User: What chemical problem does this site pose? The target is a helicase-associated domain-containing protein from Arthrobacter, and the binder is a nanobody.

Target: MVDEATRTRARRADLSWKRHLEDLAAFHAHYGRTPSSIRPVNAGEERLARWWHRQLVAAGRQLLTAEQACLLDNLFSPNAMDDLAAC

Starting nanobody: QVQLVESGGGLVQAGGSLRLSCAASGSIFIILAGGWYRQAPGKERELVAAIRLFAKINYADSVKGRFTISRDNAKNTVYLQMNSLKPEDTAVYYCNFALSIEDGVGFPVGSYWGKGTPVTVSS

Structure prediction before any mutation:
């Protein structure tokens, strides 16, 4: 049985993750590229690039939830002829 | 410059199988999304199958249950296993990748096409 403090930490972590996803989506919409840790336009891009790298590593370790994997896949939607799928 | 290398096409009898491959070569690319399209003579190009970075998959209804798309990230390769082939599957098959660069440099997310590989399914 998990306690309330554990449930609260999990909710906060989920909200933080989704906030980073929103930032990545906005970055991609604005710049048309993934964020760079090598040539960032600012410290915000550098932090976002490190977060993005952690998601790639997490995917390789099967640590992403099905929802997280789906949301990341939808972020860089395929060509205009590809279907968007709900998560 | 990105180069996509397609292979695995050819002539096969109905009911047979083929495995198509498409690789991004020449650099350290990440396939954000990959897919196969086909174009039969006199028809528009249509999506056959797509696979994304975190393995979300879409298939055309006409190939569901017969075709399987997969990826090998270590080889930067996407595969299309085509089973139970029918004459109506006859077409030129094109791979299409949305690519980025792994090393954190930041690379325009773009769409890249292979030159096409013919598949002919005879009765």
């Amino acid at each position: 049985m998990v306690d309330e403090a554990t449930r609260t930490r999990a909710r906060r972590a989920d909200l933080s993750w989704k906030r980073h996803l929103e930032d990545l989506a906005a970055f991609h919409a604005h710049y048309g590229r993934t964020p760079s840790s090598i040539r960032p336009v600012n410290a915000g891009e550098e932090r976002l690039a490190r977060w993005w790298h952690r998601q790639l590593v997490a995917a390789g370790r099967q640590l992403l939830t099905a929802e997280q994997a789906c949301l990341l896949d939808n972020l860089f939607s395929p060509n205009a002829m590809d279907d968007l799928a709900a998560c | 410059q990105v180069q996509l290398v397609e292979s695995g096409g050819g002539l096969v009898q109905a009911g047979g199988s083929l495995r198509l491959s498409c690789a991004a070569s020449g650099s350290i690319f990440i396939i954000l999304a990959g897919g196969w399209y086909r174009q039969a003579p006199g028809k528009e190009r249509e999506l056959v199958a797509a696979i994304r970075l975190f393995a979300k998959i879409n298939y055309a209804d006409s190939v569901k249950g017969r075709f399987t798309i997969s990826r090998d990230n270590a080889k930067n390769t996407v595969y299309l296993q085509m089973n139970s082939l029918k004459p109506e599957d006859t077409a030129v098959y094109y791979c299409n990748f949305a690519l980025s660069i792994e090393d954190g440099v930041g690379f325009p997310v773009g769409s890249y096409w292979g030159k096409g590989t013919p598949v002919t399914v005879s009765s």

Reply: The site mixes oily and charged groups. On the target's helices, Trp52, Leu56 and Phe76 lie near the acidic Asp73, while its loops offer polar groups around Thr34 and Asp82. A binder must cover nonpolar surface while compensating polar groups for the water they lose. The structures here are computed models, and the binding outcomes are computational predictions drawn from them, not measurements. Numbering is sequential along each chain, without an antibody scheme.

User: Each step modifies the template, the best design so far. What do L32M in CDR1 and R52F in CDR2 do to the starting nanobody?

Reply: They are expected to hurt. In the template, Leu32 rests against target Phe76, while Arg52 lies along target Asp73 and hydrogen-bonds to Asn74. The variant has no reliable pose, so its contacts are unknown. Phenylalanine plausibly suits that polar patch poorly, but methionine may also contribute. Neither is kept.

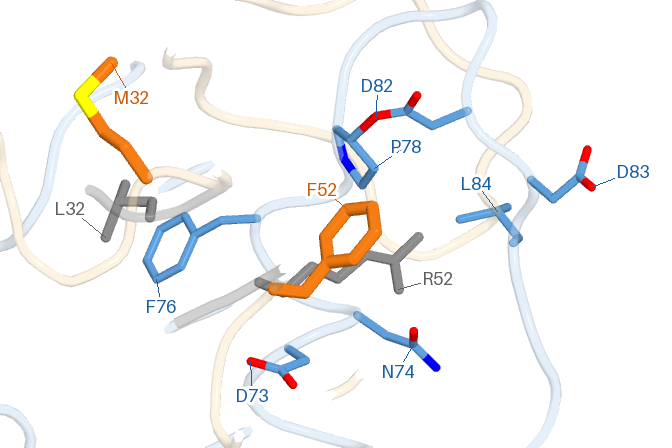
L32M and R52F laid onto the earlier pose near target Asp73, Asn74 and Phe76, with old side chains gray, new ones orange and target residues blue. Each close-up shows one of several predicted models, with close polar atoms joined by dashes; some don't hold up in repeat predictions, and the text doesn't count them.

User: What about I30A in CDR1 with F54T in CDR2?

Reply: This pair is predicted to bind far better and becomes the template. Phe54 spreads across target Trp52, Leu56, Ala59, Leu64 and Leu72. Thr54 gives those up, stays against Ala69 and Asp73, and adds a hydrogen bond to Asp73 alongside the existing backbone one. Position 30 only grazes target Leu56 either way, but the binder's Phe29 now reaches Leu56 and its Leu32 reaches Trp52. Smaller side chains may let CDR1 settle closer, though neither substitution is tested alone.

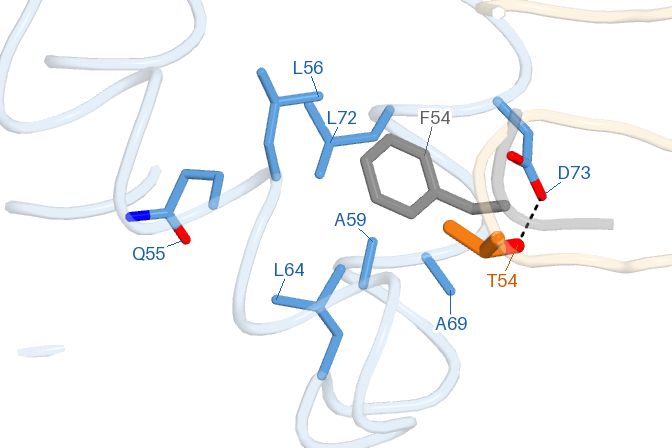
F54T beside target Leu56, Ala59, Leu64, Ala69, Leu72 and Asp73.

User: And A50F in CDR2 with N96F in CDR3?

Reply: The modelled interaction gets far weaker, and the template stays. Ala50 sits against target Met81, and Asn96 brushes target Pro78. No dependable pose emerges with the phenylalanines; two large rings may simply not fit there.

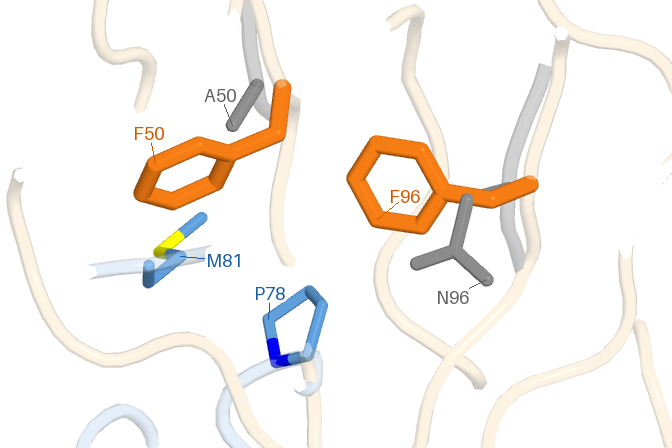
A50F and N96F laid onto the earlier pose near target Pro78 and Met81.

User: What happens with N58D in CDR2 and S100A in CDR3?

Reply: They are predicted to be harmful and are dropped. Ser100 hydrogen-bonds to target Thr34, whereas alanine, lacking the hydroxyl, only skims it. Position 58 has no consistent contact in either form. The lost bond is the visible explanation, although added negative charge could also matter.

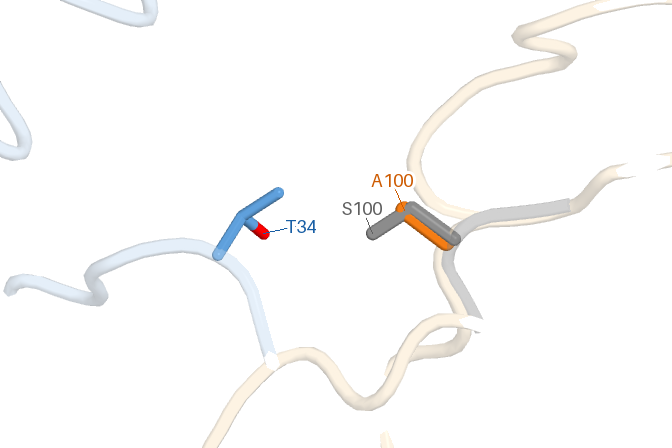
S100A next to target Thr34.

User: How about F29Y in CDR1 with A98R in CDR3?

Reply: These are expected to help, and both enter the template. Tyr29 keeps the ring's contact with target Leu56 and adds a hydrogen bond to His53. Ala98 hardly reaches target Phe76, while the longer Arg98 bonds to the backbone of target Ser77. Either new bond could outweigh the binder's Ala50 leaving Met81.

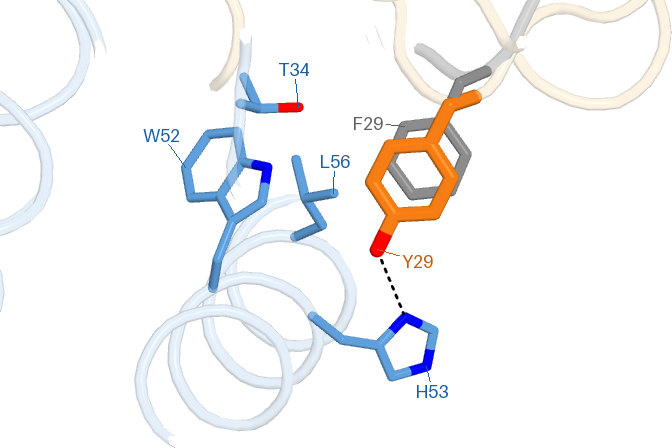
F29Y near target Trp52, His53 and Leu56.

User: What do K56R in CDR2 and F107L in CDR3 do?

Reply: The variant is predicted to bind better, so both are carried forward. Lys56 by now only brushes target Asp73; Arg56 forms a salt bridge with it and lies against Cys70. Arginine's flat, charged head is well shaped for a carboxylate. Leu107 loses phenylalanine's contact with target Ile38, but keeps Ser36 and the backbone pairing with Thr34, and gains another hydrogen bond there. The credit cannot be divided.

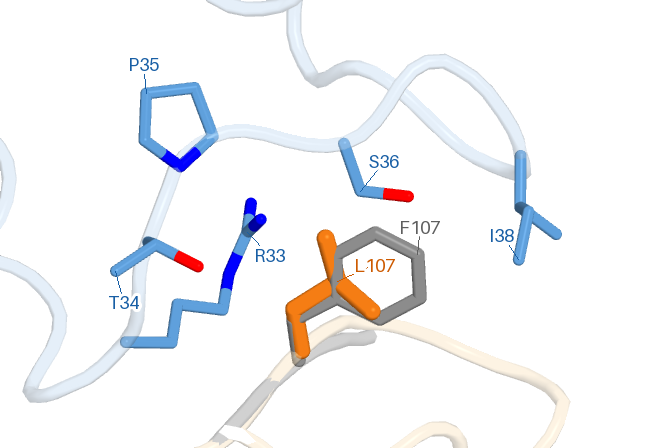
F107L along target Thr34, Ser36 and Ile38.

User: Suppose both CDR2 arginines become serine, R52S and R56S?

Reply: That is predicted to be neutral, leaving the template unchanged. Ser56 loses the salt bridge, while Ser52 trades arginine's bond to the backbone of target Asp82 for one to Asp73. The pose shifts: the binder's Leu107 loses its bonds to target Thr34, but its Glu102 reaches Ile38 and its Arg98 bonds to the Phe76 backbone. Gains apparently offset losses.

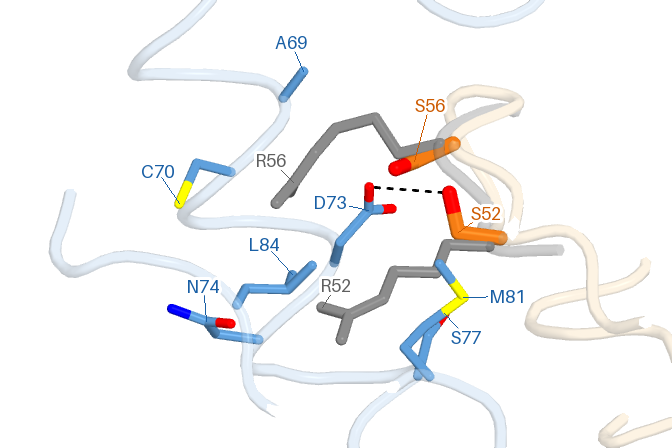
R52S and R56S around target Cys70, Asp73 and Met81.

User: And R52S with P108R in CDR3?

Reply: The modelled interaction stays about as strong, and neither is adopted. Ser52 again bonds to target Asp73 and now also meets Met81. Position 108 only skirts target Arg33, before and after. Backbone bonds from the binder's Leu53, Leu107 and Val109 disappear, perhaps cancelling any gain.

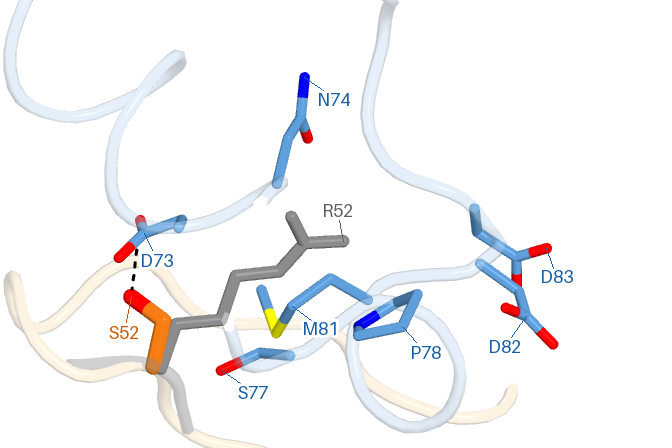
R52S near target Asp73, Met81 and Asp82.

User: What about A33I in CDR1 with T54V?

Reply: They are predicted to be strongly deleterious and are discarded. Valine resembles threonine in shape but lacks its hydroxyl: it touches more nonpolar target surface, including Leu64 and Leu72, yet keeps only the backbone bond to Asp73. Ile33 loses alanine's contact with target Pro78. The pose moves, breaking the binder's Arg56 salt bridge and the bond from its Tyr29 to His53. Either the missing hydroxyl or extra bulk at 33 could be responsible.

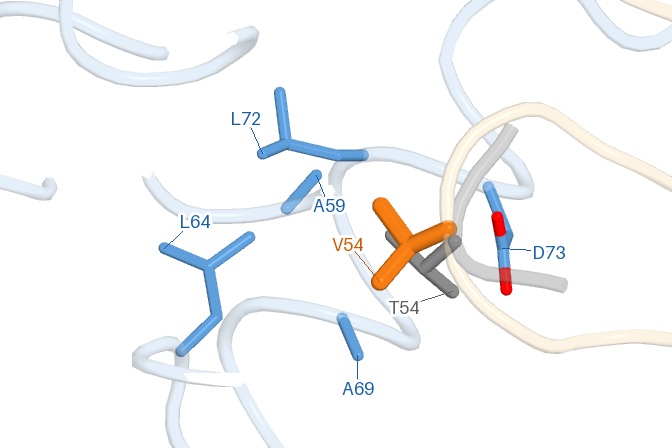
T54V among target Ala59, Leu64, Ala69, Leu72 and Asp73.

User: How does R52K fare with S111D in CDR3?

Reply: The pair is predicted to be beneficial and joins the template. Lys52 stays against target Asp73 but lacks arginine's bond to the Asp82 backbone. Position 111 makes no lasting contact as serine or aspartate. The contacts do not explain this gain.

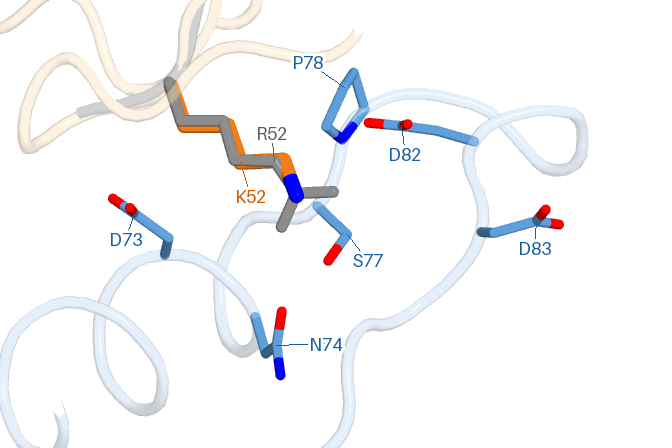
R52K near target Asp73 and Asp82.

User: What if P108R is paired with its neighbor V109I?

Reply: This is predicted to bind worse and is set aside. Arg108 again just grazes target Arg33. Ile109 keeps valine's contacts with target His28 and Arg33 and adds Thr34 and Phe76, but loses the backbone pairing with Gly32. The larger residue may displace the loop, though that pairing also vanishes in the other P108R variant, so losing proline may contribute.

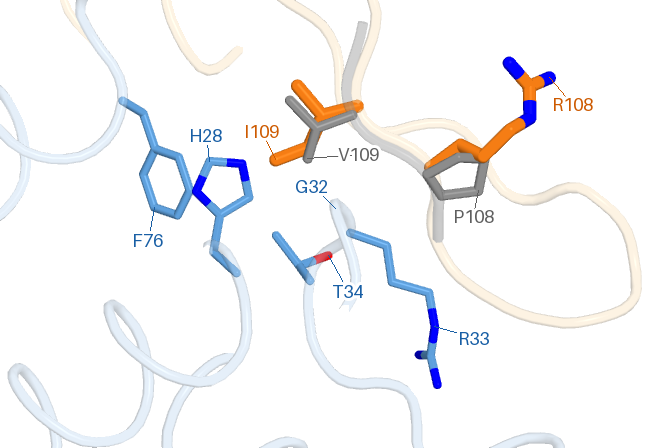
V109I and P108R beside target His28, Gly32, Arg33, Thr34 and Phe76.

User: And Y29F with L107K?

Reply: They are predicted to be harmless, without improving on the template, which stays. Phe29 holds on to target Leu56 but cannot bond to His53. Lys107 gives up target Thr34 and Ser36 and merely brushes Arg33, while the binder's Thr54 gains Ala59. Neither lost hydrogen bond appears indispensable.

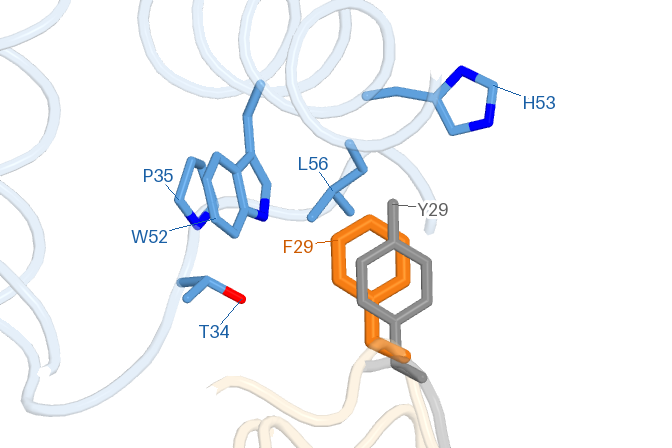
Y29F facing target His53 and Leu56.

User: What do T54F and L107Q do?

Reply: They are expected to hurt badly and are not kept. Phe54 regains a broad nonpolar footprint, including target Trp52, Leu64 and Leu72, but loses threonine's side-chain bond to Asp73. The binder's Arg56 loses its salt bridge there too, although its Lys52 gains one with Asp82. Gln107 preserves leucine's contacts and adds a bond to target Thr34, so position 54 is the likelier cause.

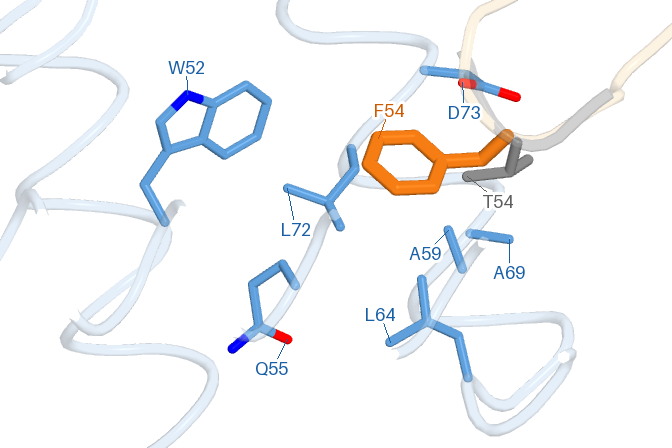
T54F among target Trp52, Leu64, Ala69, Leu72 and Asp73.

User: What about L53V and R56P, both in CDR2?

Reply: Binding is predicted to be far worse, so the template stands. Leu53 nestles against target Trp52, Leu56 and Leu72; the shorter valine reaches none of them, keeping only its backbone bond to Asp73. Pro56 touches Asp73 but cannot form the salt bridge. Since serine at 56 is tolerated alongside R52S, the lost nonpolar contact or proline's rigidity probably matters more than charge.

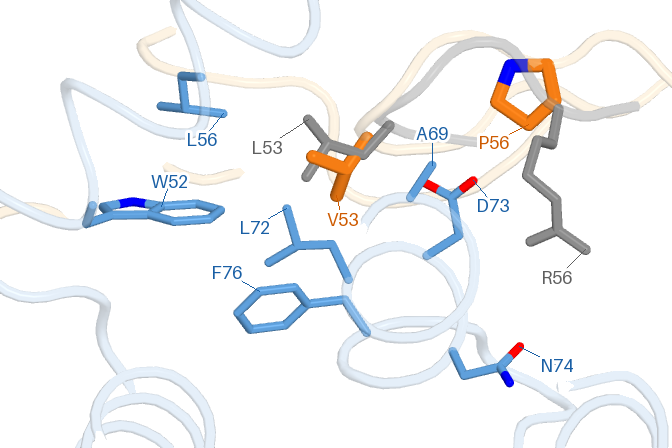
L53V and R56P near target Trp52, Leu56, Leu72 and Asp73.

User: How do A50R and N96T fare?

Reply: They are predicted to be neutral and are left out. Ala50 has no stable contact in this template, whereas Arg50 forms a salt bridge with target Asp82. Position 96 stays clear of the target either way. The binder's Leu53 slips off target Leu56, which may offset the bridge, and exposed ion pairs often contribute little.

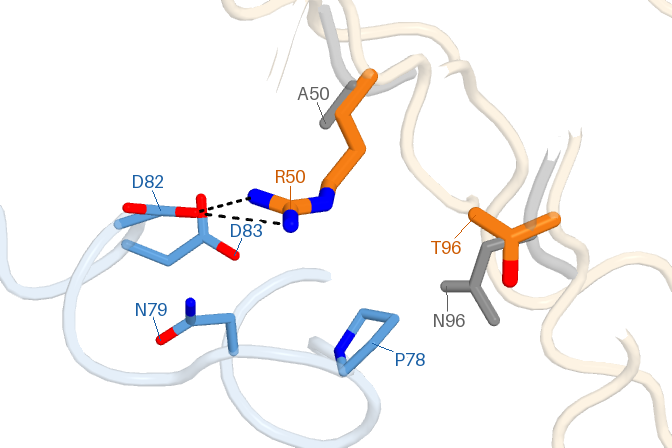
A50R and N96T near target Pro78 and Asp82.

User: And L32I with V105R in CDR3?

Reply: The modelled interaction weakens sharply, and both are rejected. Ile32 touches target Trp52 and Phe76, as leucine does. Val105 lightly contacts target Arg39, so Arg105 brings two positive charges together. The binder's Ser100 also loses its bond to Thr34. Repulsion is a plausible cause, though isoleucine's different branching cannot be excluded.

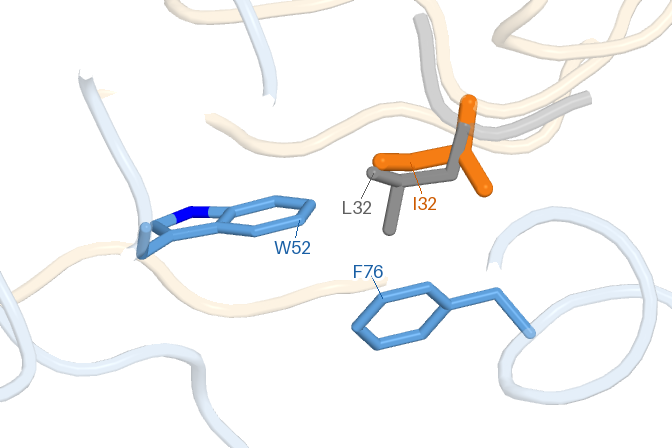
L32I against target Trp52 and Phe76.

User: What happens with T54R and N58D?

Reply: These are predicted to be very harmful, and the template is retained. Arg54 abandons target Asp73, reaching instead for the Leu64 backbone, Thr65 and Ala66. The pose shifts, pulling the binder's Leu32 off target Trp52 and Phe76, and its Leu53 off Trp52. Asp58 loses asparagine's faint contact with target Asp82. Arginine seems too long here, although N58D appears in an earlier losing pair too.

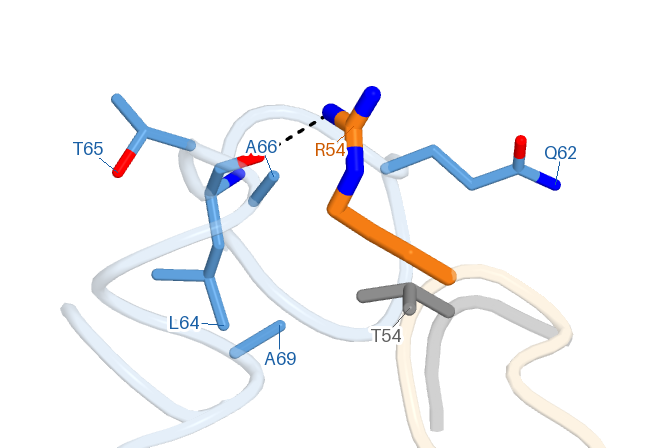
T54R near target Leu64, Thr65, Ala66 and Ala69, with the old binder laid onto the new pose.

User: What about T54A with L107Y?

Reply: The pair is predicted to bind worse and is not adopted. Ala54 keeps target Ala69 and the backbone bond to Asp73, but has no hydroxyl to offer, and the binder's Arg56 exchanges its salt bridge for hydrogen bonds. Tyr107 reproduces leucine's contacts with target Thr34 and Ser36. This suggests that smallness alone is not enough at 54.

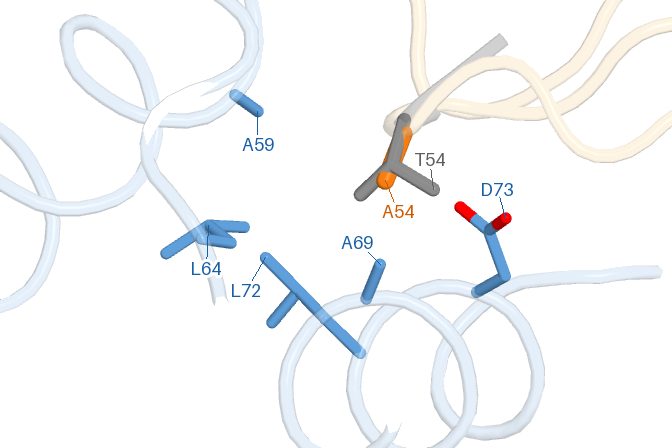
T54A beside target Ala69, Leu72 and Asp73.

User: Which design is best overall?

Reply: The template carrying F29Y, I30A, R52K, F54T, K56R, A98R, F107L and S111D. It is predicted to bind far better than the start, with a confidently modelled interface.

Final nanobody: QVQLVESGGGLVQAGGSLRLSCAASGSIYAILAGGWYRQAPGKERELVAAIKLTARINYADSVKGRFTISRDNAKNTVYLQMNSLKPEDTAVYYCNFRLSIEDGVGLPVGDYWGKGTPVTVSS

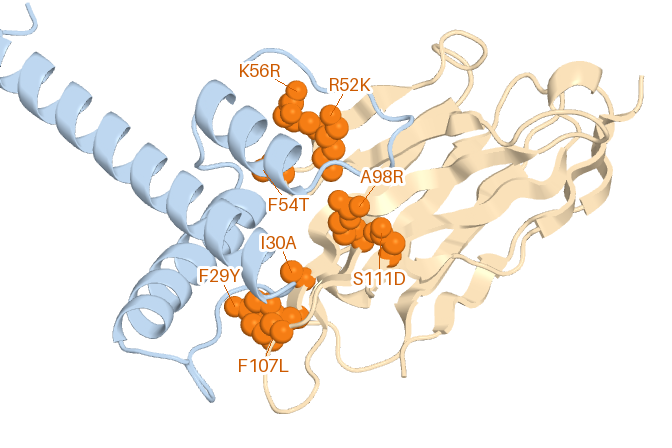
The final complex, with the target pale blue, the binder pale orange and side chains that differ from the start as orange spheres.

User: What does this target want from a binder?

Reply: The predictions favor a CDR2 organized around target Asp73. The clearest preference is a small hydroxyl-bearing residue, threonine, at binder position 54: every pair that replaces it fares worse, although substitutions are never tested singly. Lys52 and Arg56 complete that patch, with serines tolerated.

Nonpolar coverage is best supplied by the binder's Leu32 and Leu53, against target Trp52, Leu56, Leu72 and Phe76, supported by an aromatic ring at 29 and alanines at 30 and 33. In CDR3, the models favor Ser100 bonding to target Thr34 and Val109 pairing with the Gly32 backbone, while 107 appears more permissive.

They disfavor bulky or purely nonpolar residues at binder position 54, shortening 53 together with proline at 56, paired aromatic rings at 50 and 96, and positive charge at 105, facing target Arg39.